The nanobody covered a mostly helical patch on a BLUF domain-containing protein from Chromobacteriaceae, where arginines and acidic side chains lay among hydrophobic ones. All structures and outcomes here came from computation, and no affinity was measured.

Target sequence: MIRLIYSSALNPAYSVQELHGLLAGYRARNQRMGINSLLLLMNKDFLQMLEGEEAAVDELYDFIQHDQHHLQLTLLSRETVDEPCFPDQPLMFVDTEELARKLGHPVHLSNIALHGELDHAERAKRFVQEFINGKWHHHLPNGQNPQVVHRH

Starting nanobody: DVQLVESGGGLVQPGGSLRLSCVASGFTFSGSFMGWVRQAPGKGLEWVSYITRKDFTRYADSVEGRFAISRDNAKNTLYLQMNRLKPEDTAVYYCAKEYVGPDSPPDGGFDIAGQGTQVTVSS

Predicted structure:
């Protein structure tokens, strides 16, 4: 199987609440395709991971590139993997701001249920950690405006 | 304004074959994920088969190895080849377009827009 990892931005025409309304449909599609996925949301940016059969994952990634809810898709990693990091999860959605409020502290990697001890699983966990730390976002903290440059 | 017109159903003996067709209009067919669902007498809708834009296919366990979904994007037409038909395959068959949106049903996210085509497998 393969794992495909990419980043994107939530289209500013849509709210996070509207995204929540789409999750059941995304989950059902991924289940029909035999795909497990992580959708991690932070500061209106996504880190996304897809695991499954190569043909299915590549097709879904190509389809998502035309999805109006995502902008600026950037492929970060595509690799053959021996074990899943999120088995039996057609869609694991994590809204990090919402989760942090529930926990009473910032989200840590340990709050996201990722499996496996092999090198490719550790790479997947590192992508999550770096995203939580602010890497691959399409905006910067207040006082900097590279997101204005990235708007489409 | 999605329109789906199913055809090719009929009466067939067990072990027989049928080929269903679905002509689509009102949307970009080549850009859509498509499927077949069926409704047996007195039962709810059952997912049968699924095909992506690039011909990745999946089947319900009850039909895998007997049915084959395909598409012809030039004709805006979806097909279901049904072989080794069983009495349990008796149903109205519907062509469906995948829908992912705010009102997606929890069980599938398929839009049915046609009248369906009756398949009856009887000795």
């Amino acid at each position: 199987m393969i794992r495909l990892i990419y980043s994107s931005a939530l289209n500013p025409a849509y709210s996070v609440q509207e995204l929540h309304g789409l999750l059941a449909g995304y989950r059902a599609r991924n289940q029909r395709m035999g795909i497990n996925s992580l959708l991690l949301l932070m500061n209106k940016d996504f880190l996304q991971m897809l695991e499954g059969e190569e043909a299915a994952v590549d097709e879904l990634y190509d389809f998502i590139q035309h999805d109006q809810h995502h902008l600026q898709l950037t492929l970060l990693s595509r690799e053959t993997v021996d074990e899943p990091c999120f088995p039996d999860q057609p869609l694991m959605f994590v809204d990090t701001e919402e989760l942090a409020r529930k926990l009473g502290h910032p989200v840590h990697l340990s709050n996201i249920a990722l499996h496996g001890e092999l090198d490719h699983a550790e790479r997947a966990k590192r992508f999550v950690q770096e995203f939580i730390n602010g890497k691959w976002h399409h905006h910067l903290p207040n006082g900097q405006n590279p997101q204005v440059v990235h708007r489409h | 304004d999605v329109q789906l017109v199913e055809s090719g159903g009929g009466l067939v003996q067990p072990g027989g074959s049928l080929r269903l067709s679905c002509v689509a209009s009102g949307f970009t067919f080549s850009g859509s994920f498509m499927g077949w669902v069926r409704q047996a007498p007195g039962k709810g809708l059952e997912w049968v088969s699924y095909i992506t834009r690039k011909d990745f296919t999946r089947y319900a366990d009850s039909v895998e190895g007997r049915f084959a979904i395909s598409r012809d994007n030039a004709k805006n037409t979806l097909y279901l080849q049904m072989n080794r038909l069983k009495p349990e395959d008796t149903a109205v068959y519907y062509c469906a377009k995948e829908y992912v949106g705010p009102d997606s049903p929890p069980d599938g996210g398929f839009d049915i827009a046609g009248q369906g085509t009756q398949v009856t497998v009887s000795s």

Residues are numbered sequentially along each chain, not by an antibody scheme. Each step changed the nanobody, starting from the best design so far.

## Step 1: Positions 100 and 108

The changes p.Val100Trp and p.Gly108Glu replaced a valine resting on target Gly25 and Tyr26 and a glycine whose backbone hydrogen-bonded to target Arg32. Grafting them onto the starting design greatly loosened its predicted grip. No reliable binding pose emerged, perhaps because tryptophan was too bulky, though neither change was tested alone.

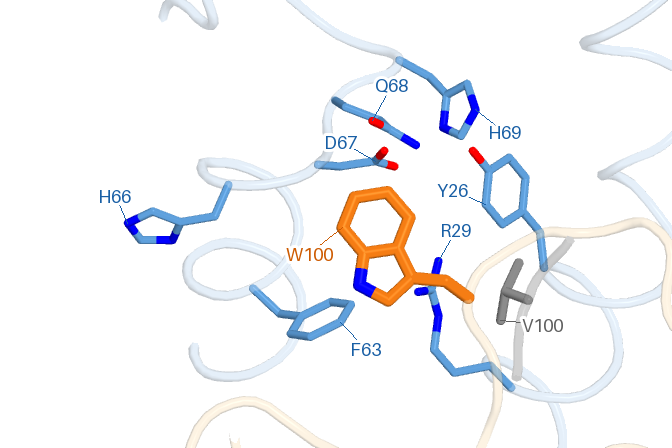
The change p.Val100Trp overlaid on the earlier pose, with the old side chain gray, the new one orange and target residues, including Tyr26, Arg29 and Phe63, blue. Only one of the repeated predictions is pictured each time, with dashes for its possible hydrogen bonds; some don't hold up in repeat predictions, and the text doesn't count them.

## Step 2: Positions 54, 100 and 101

Next came p.Lys54Arg, p.Val100Glu and p.Gly101His. The lysine had contacted target Glu59 and Asp62, the valine Gly25 and Tyr26, and the glycine had grazed Gly21 and Leu22. Predicted affinity turned out far lower. The nanobody could not be placed confidently, possibly because burying glutamate in place of valine was costly.

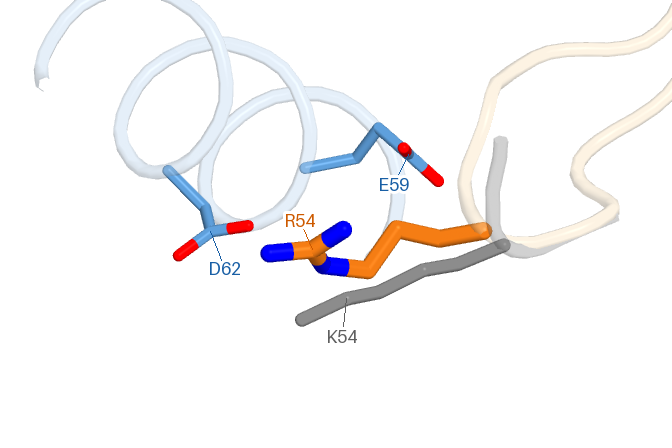
The change p.Lys54Arg on the earlier pose, beside target Glu59 and Asp62.

## Step 3: Position 33

On its own, p.Phe33Gln removed a ring nestled against target Arg29, Met33 and Phe63. The variant's modelled grip loosened sharply, leaving no convincing pose. Polar glutamine probably could not replace the ring's broad hydrophobic face.

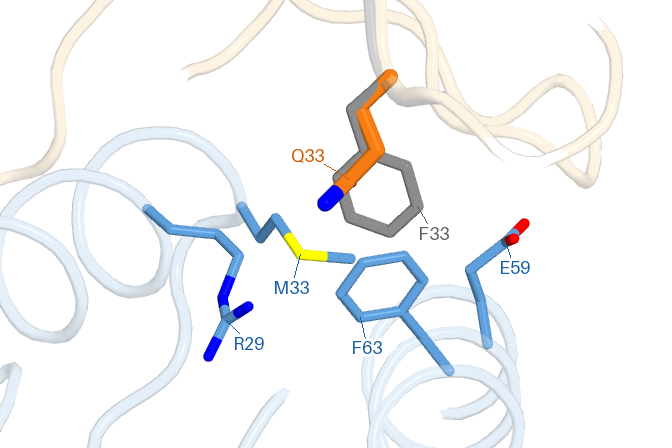
The change p.Phe33Gln on the earlier pose, near target Arg29, Met33 and Phe63.

## Step 4: Positions 53, 58 and 101

This step combined p.Arg53Phe, p.Arg58Glu and p.Gly101Leu. Binder Arg53 had formed salt bridges with target Glu59 and Asp62, binder Arg58 had hydrogen-bonded to the target backbone at Arg32 and Met33, and the glycine had made only glancing contact. Adding the trio greatly weakened the predicted hold, and the pose became uncertain. Losing the salt bridges may have contributed.

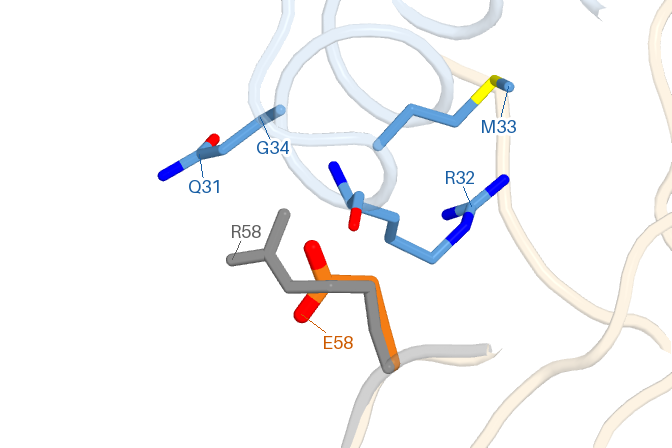
The change p.Arg58Glu on the earlier pose, beside target Arg32 and Met33.

## Step 5: Positions 33, 50 and 53

Together, p.Phe33Thr, p.Tyr50Gln and p.Arg53Ile replaced two rings touching target Met33 and the arginine paired with target Glu59 and Asp62. Computed affinity came out far lower, with no dependable pose. Giving up aromatic packing and charge pairing at once was probably too much.

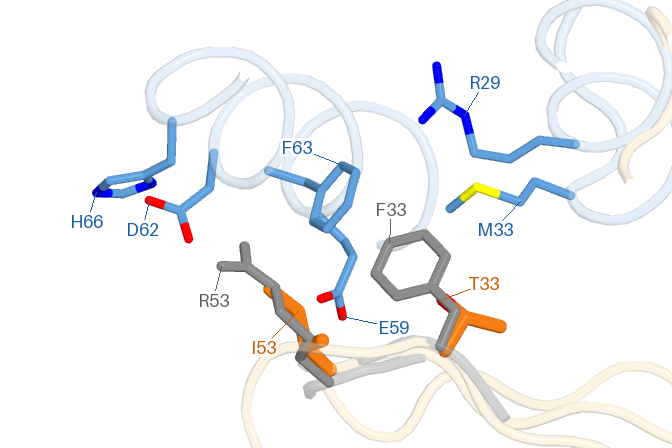
The changes p.Arg53Ile and p.Phe33Thr on the earlier pose, near target Met33, Glu59, Asp62 and Phe63.

## Step 6: Position 58

The change p.Arg58Ser shortened a side chain that had leaned on target Arg32 and hydrogen-bonded to the backbone there and at Met33. The variant's predicted grip tightened, and it replaced the starting nanobody as the best design so far.

Serine kept the bond to Arg32, while binder Thr52 took over packing against target Met33 from binder Tyr50. A smaller residue may have let its neighbors settle more comfortably.

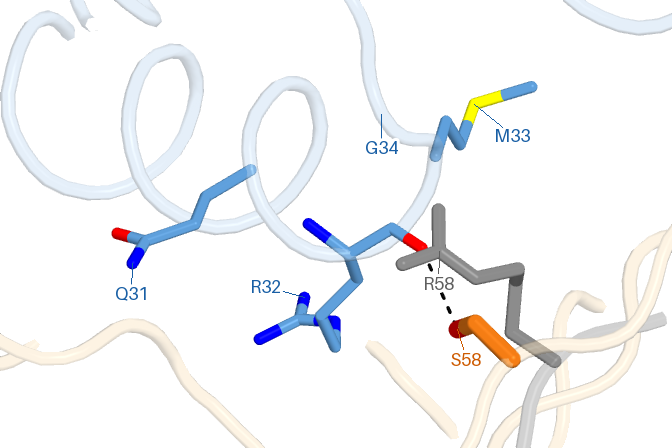
The change p.Arg58Ser beside target Arg32 and Met33.

## Step 7: Positions 52 and 104

The pair p.Thr52Arg and p.Ser104Thr altered a threonine that touched target Met33 and hydrogen-bonded to Glu59, and a serine that brushed target Gly25. Introducing both loosened the modelled grip severely. No trustworthy pose remained, perhaps because arginine could not fit the threonine's space.

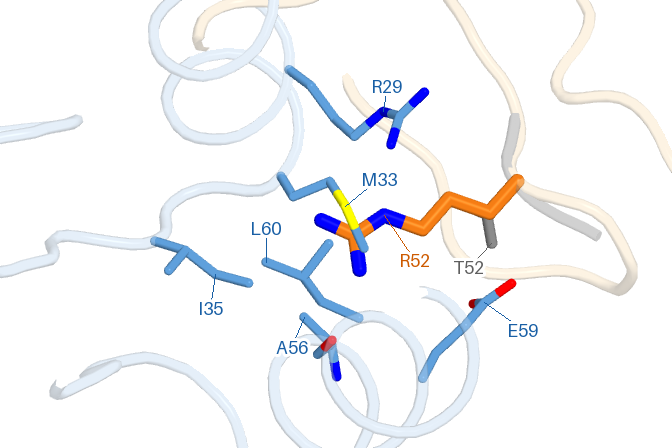
The change p.Thr52Arg on the earlier pose, near target Met33 and Glu59.

## Step 8: Positions 54, 100 and 108

Here p.Lys54Arg joined p.Val100Ile and p.Gly108Asp. In the best design so far, the lysine contacted only target Glu59, the valine lay on Gly25 and Tyr26, and the glycine skimmed Ala28 and Arg32. Predicted affinity turned out higher, and all three changes were carried forward.

The arginine added a salt bridge to target Asp62, the isoleucine extended its packing to target Leu22 and Arg29, and the aspartate's backbone hydrogen-bonded to target Arg32. Charge pairing and fuller packing plausibly both helped, but no single change could be credited.

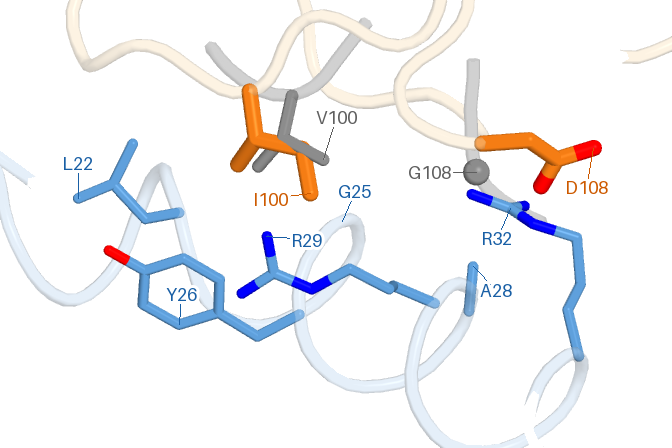
The changes p.Val100Ile and p.Gly108Asp with target Leu22, Tyr26, Arg29 and Arg32.

## Step 9: Positions 53, 100 and 102

The changes were p.Arg53Ser, p.Ile100Val and p.Pro102Leu. On the target, the arginine had engaged Glu59, Asp62 and Phe63, the isoleucine Leu22, Gly25, Tyr26 and Arg29, and the proline Tyr14 and Leu22. The variant's computed grip loosened, and it was set aside.

Serine hydrogen-bonded to target Glu59, valine shifted to Phe63, and leucine touched Tyr14 and Gln68. These contacts apparently did not repay the lost Asp62 salt bridge and helix packing.

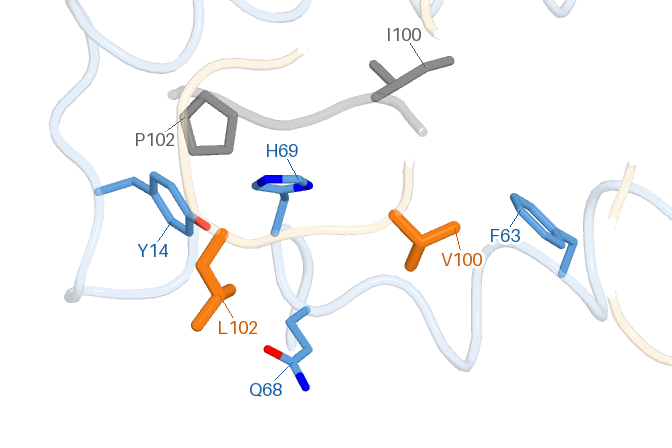
The changes p.Pro102Leu and p.Ile100Val near target Tyr14, Phe63 and Gln68, with the old binder laid onto the new pose.

## Step 10: Positions 54 and 100

With p.Arg54Tyr and p.Ile100Asn, the nanobody exchanged an arginine paired with target Asp62 and the isoleucine lying beside target Tyr26. Grafting these in greatly weakened the predicted hold, and no clear pose formed. Tyrosine lacked the charge, and asparagine was probably too polar for its site.

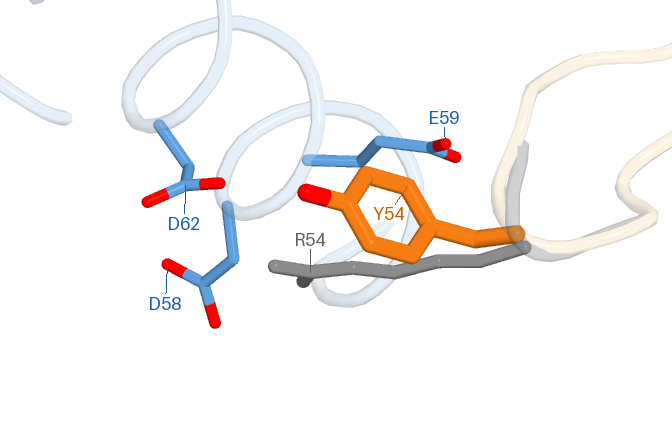
The change p.Arg54Tyr on the earlier pose, near target Asp58, Glu59 and Asp62.

## Step 11: Position 110

The lone change p.Phe110Lys replaced a ring lying against target Arg32. Expected affinity fell steeply, with no credible pose. A positive charge beside that arginine was likely repelled.

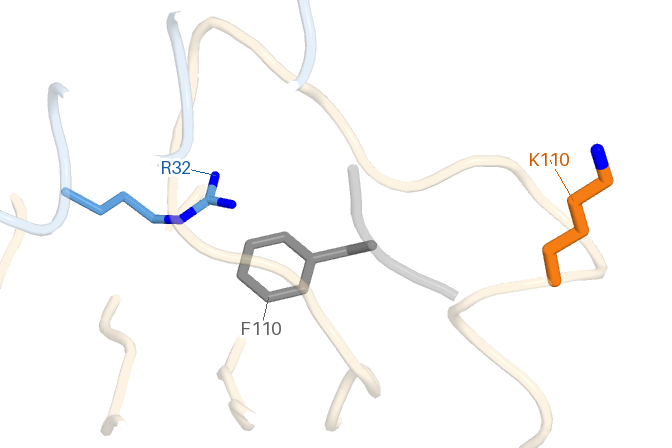
The change p.Phe110Lys on the earlier pose, beside target Arg32.

## Step 12: Position 58 again

The reversal p.Ser58Arg removed the serine bonded to the backbone of target Arg32. The variant's modelled grip loosened greatly. Arginine bonded to the target backbone at Arg32 and Met33, but binder Phe33 and Thr52 lost some packing, and binder Glu98 lost its salt bridge to target Arg29. The long side chain seemed to gain local contacts at the wider interface's expense.

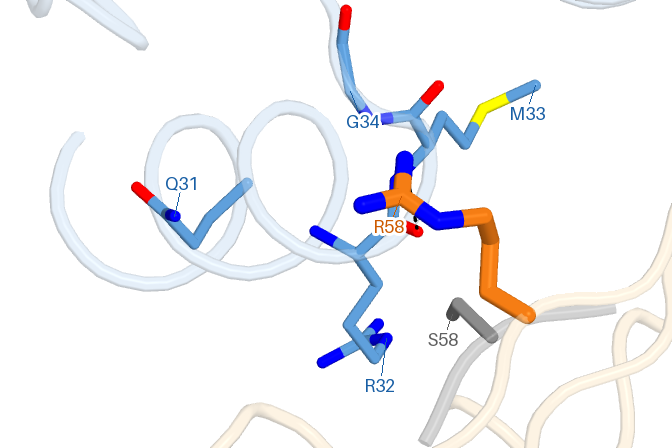
The change p.Ser58Arg beside target Arg32 and Met33.

## Step 13: Positions 54 and 110

The changes p.Arg54Lys and p.Phe110Ile replaced the arginine contacting target Glu59 and Asp62 and the ring on target Arg32. Predicted affinity proved far lower.

The new isoleucine still touched Arg32, but lysine missed the Asp62 salt bridge, and binder Ile100 left target Leu22, Gly25 and Tyr26 for Phe63. Either change might have caused that shift.

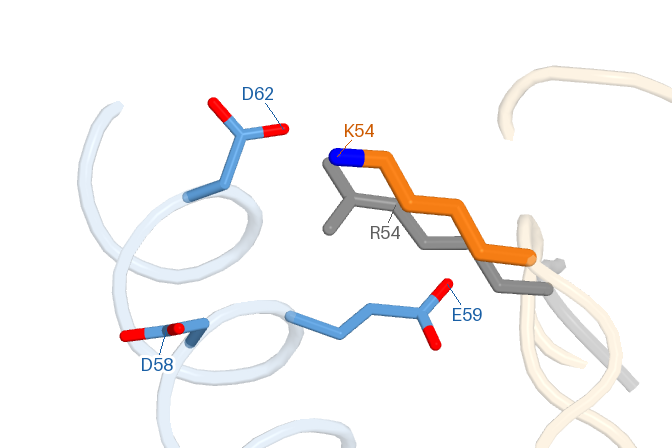
The change p.Arg54Lys near target Asp58, Glu59 and Asp62.

## Step 14: Positions 33 and 52

The pair p.Phe33Arg and p.Thr52Asn changed two residues touching target Met33 and Glu59, with the ring also reaching Phe63. Adding them sharply loosened the computed grip and left the pose unresolved. As in step 3, losing the ring was a likely cause.

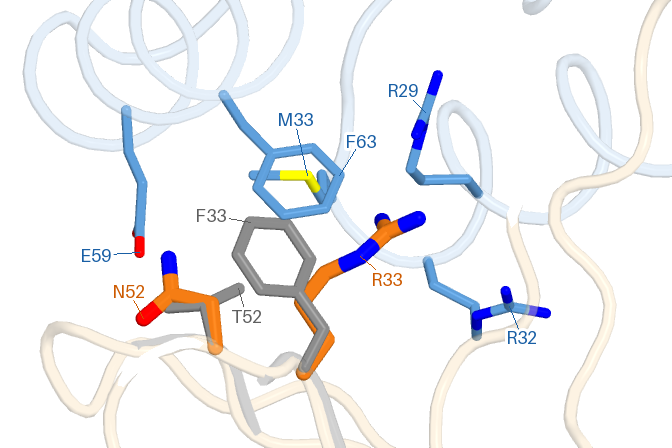
The changes p.Phe33Arg and p.Thr52Asn on the earlier pose, near target Met33, Glu59 and Phe63.

## Step 15: Positions 106 and 110

Made on the step 8 design, p.Pro106Gly and p.Phe110Leu replaced a proline with no lasting target contact and the ring on target Arg32. The variant's predicted grip tightened, and both changes were kept.

Leucine preserved the Arg32 packing. Binder Asp107 gained a backbone-to-backbone hydrogen bond with target Gly25, while binder Pro102 let go of target Leu22. Glycine may have freed the loop to make that bond, though its effect was not isolated.

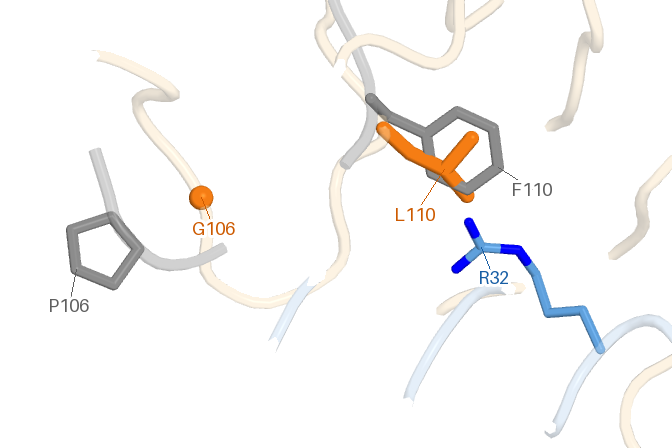
The changes p.Phe110Leu and p.Pro106Gly with target Arg32.

## The resulting design

The best design overall came from step 15 and was predicted to bind far better than the start. It carried p.Lys54Arg, p.Arg58Ser, p.Val100Ile, p.Pro106Gly, p.Gly108Asp and p.Phe110Leu.

Final sequence: DVQLVESGGGLVQPGGSLRLSCVASGFTFSGSFMGWVRQAPGKGLEWVSYITRRDFTSYADSVEGRFAISRDNAKNTLYLQMNRLKPEDTAVYYCAKEYIGPDSPGDDGLDIAGQGTQVTVSS

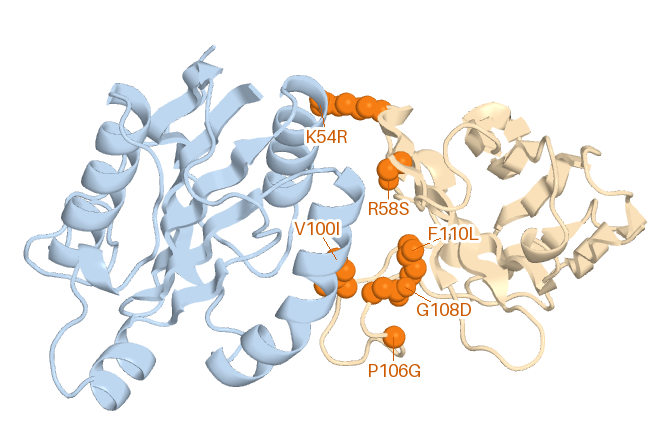
The whole final complex, with the target pale blue, the binder pale orange and side chains that differ from the start as orange spheres.

## What this target wanted

The predictions favored hydrophobic anchors flanked by matched charges. Binder Phe33 supplied an aromatic face for target Met33 and Phe63, and binder Ile100 a medium-sized aliphatic group for the helix around target Tyr26. Binder Arg53 and Arg54 paired with target Asp62, the small hydroxyl-bearing Thr52 bonded to target Glu59, and binder Glu98 met target Arg29 and Arg32.

Near target Arg32, the predictions preferred serine to arginine at binder position 58 and a nonpolar residue at 110. Leucine served there alongside binder Gly106 and Asp108, whereas isoleucine fared poorly when combined with binder Lys54.

The clearest things to avoid were glutamine at binder position 33, lysine at 110 and arginine at 58. Bulky or polar residues at 100, larger ones at 52 and uncharged ones at 53 or 54 also looked unfavorable, though they were only tested alongside other changes.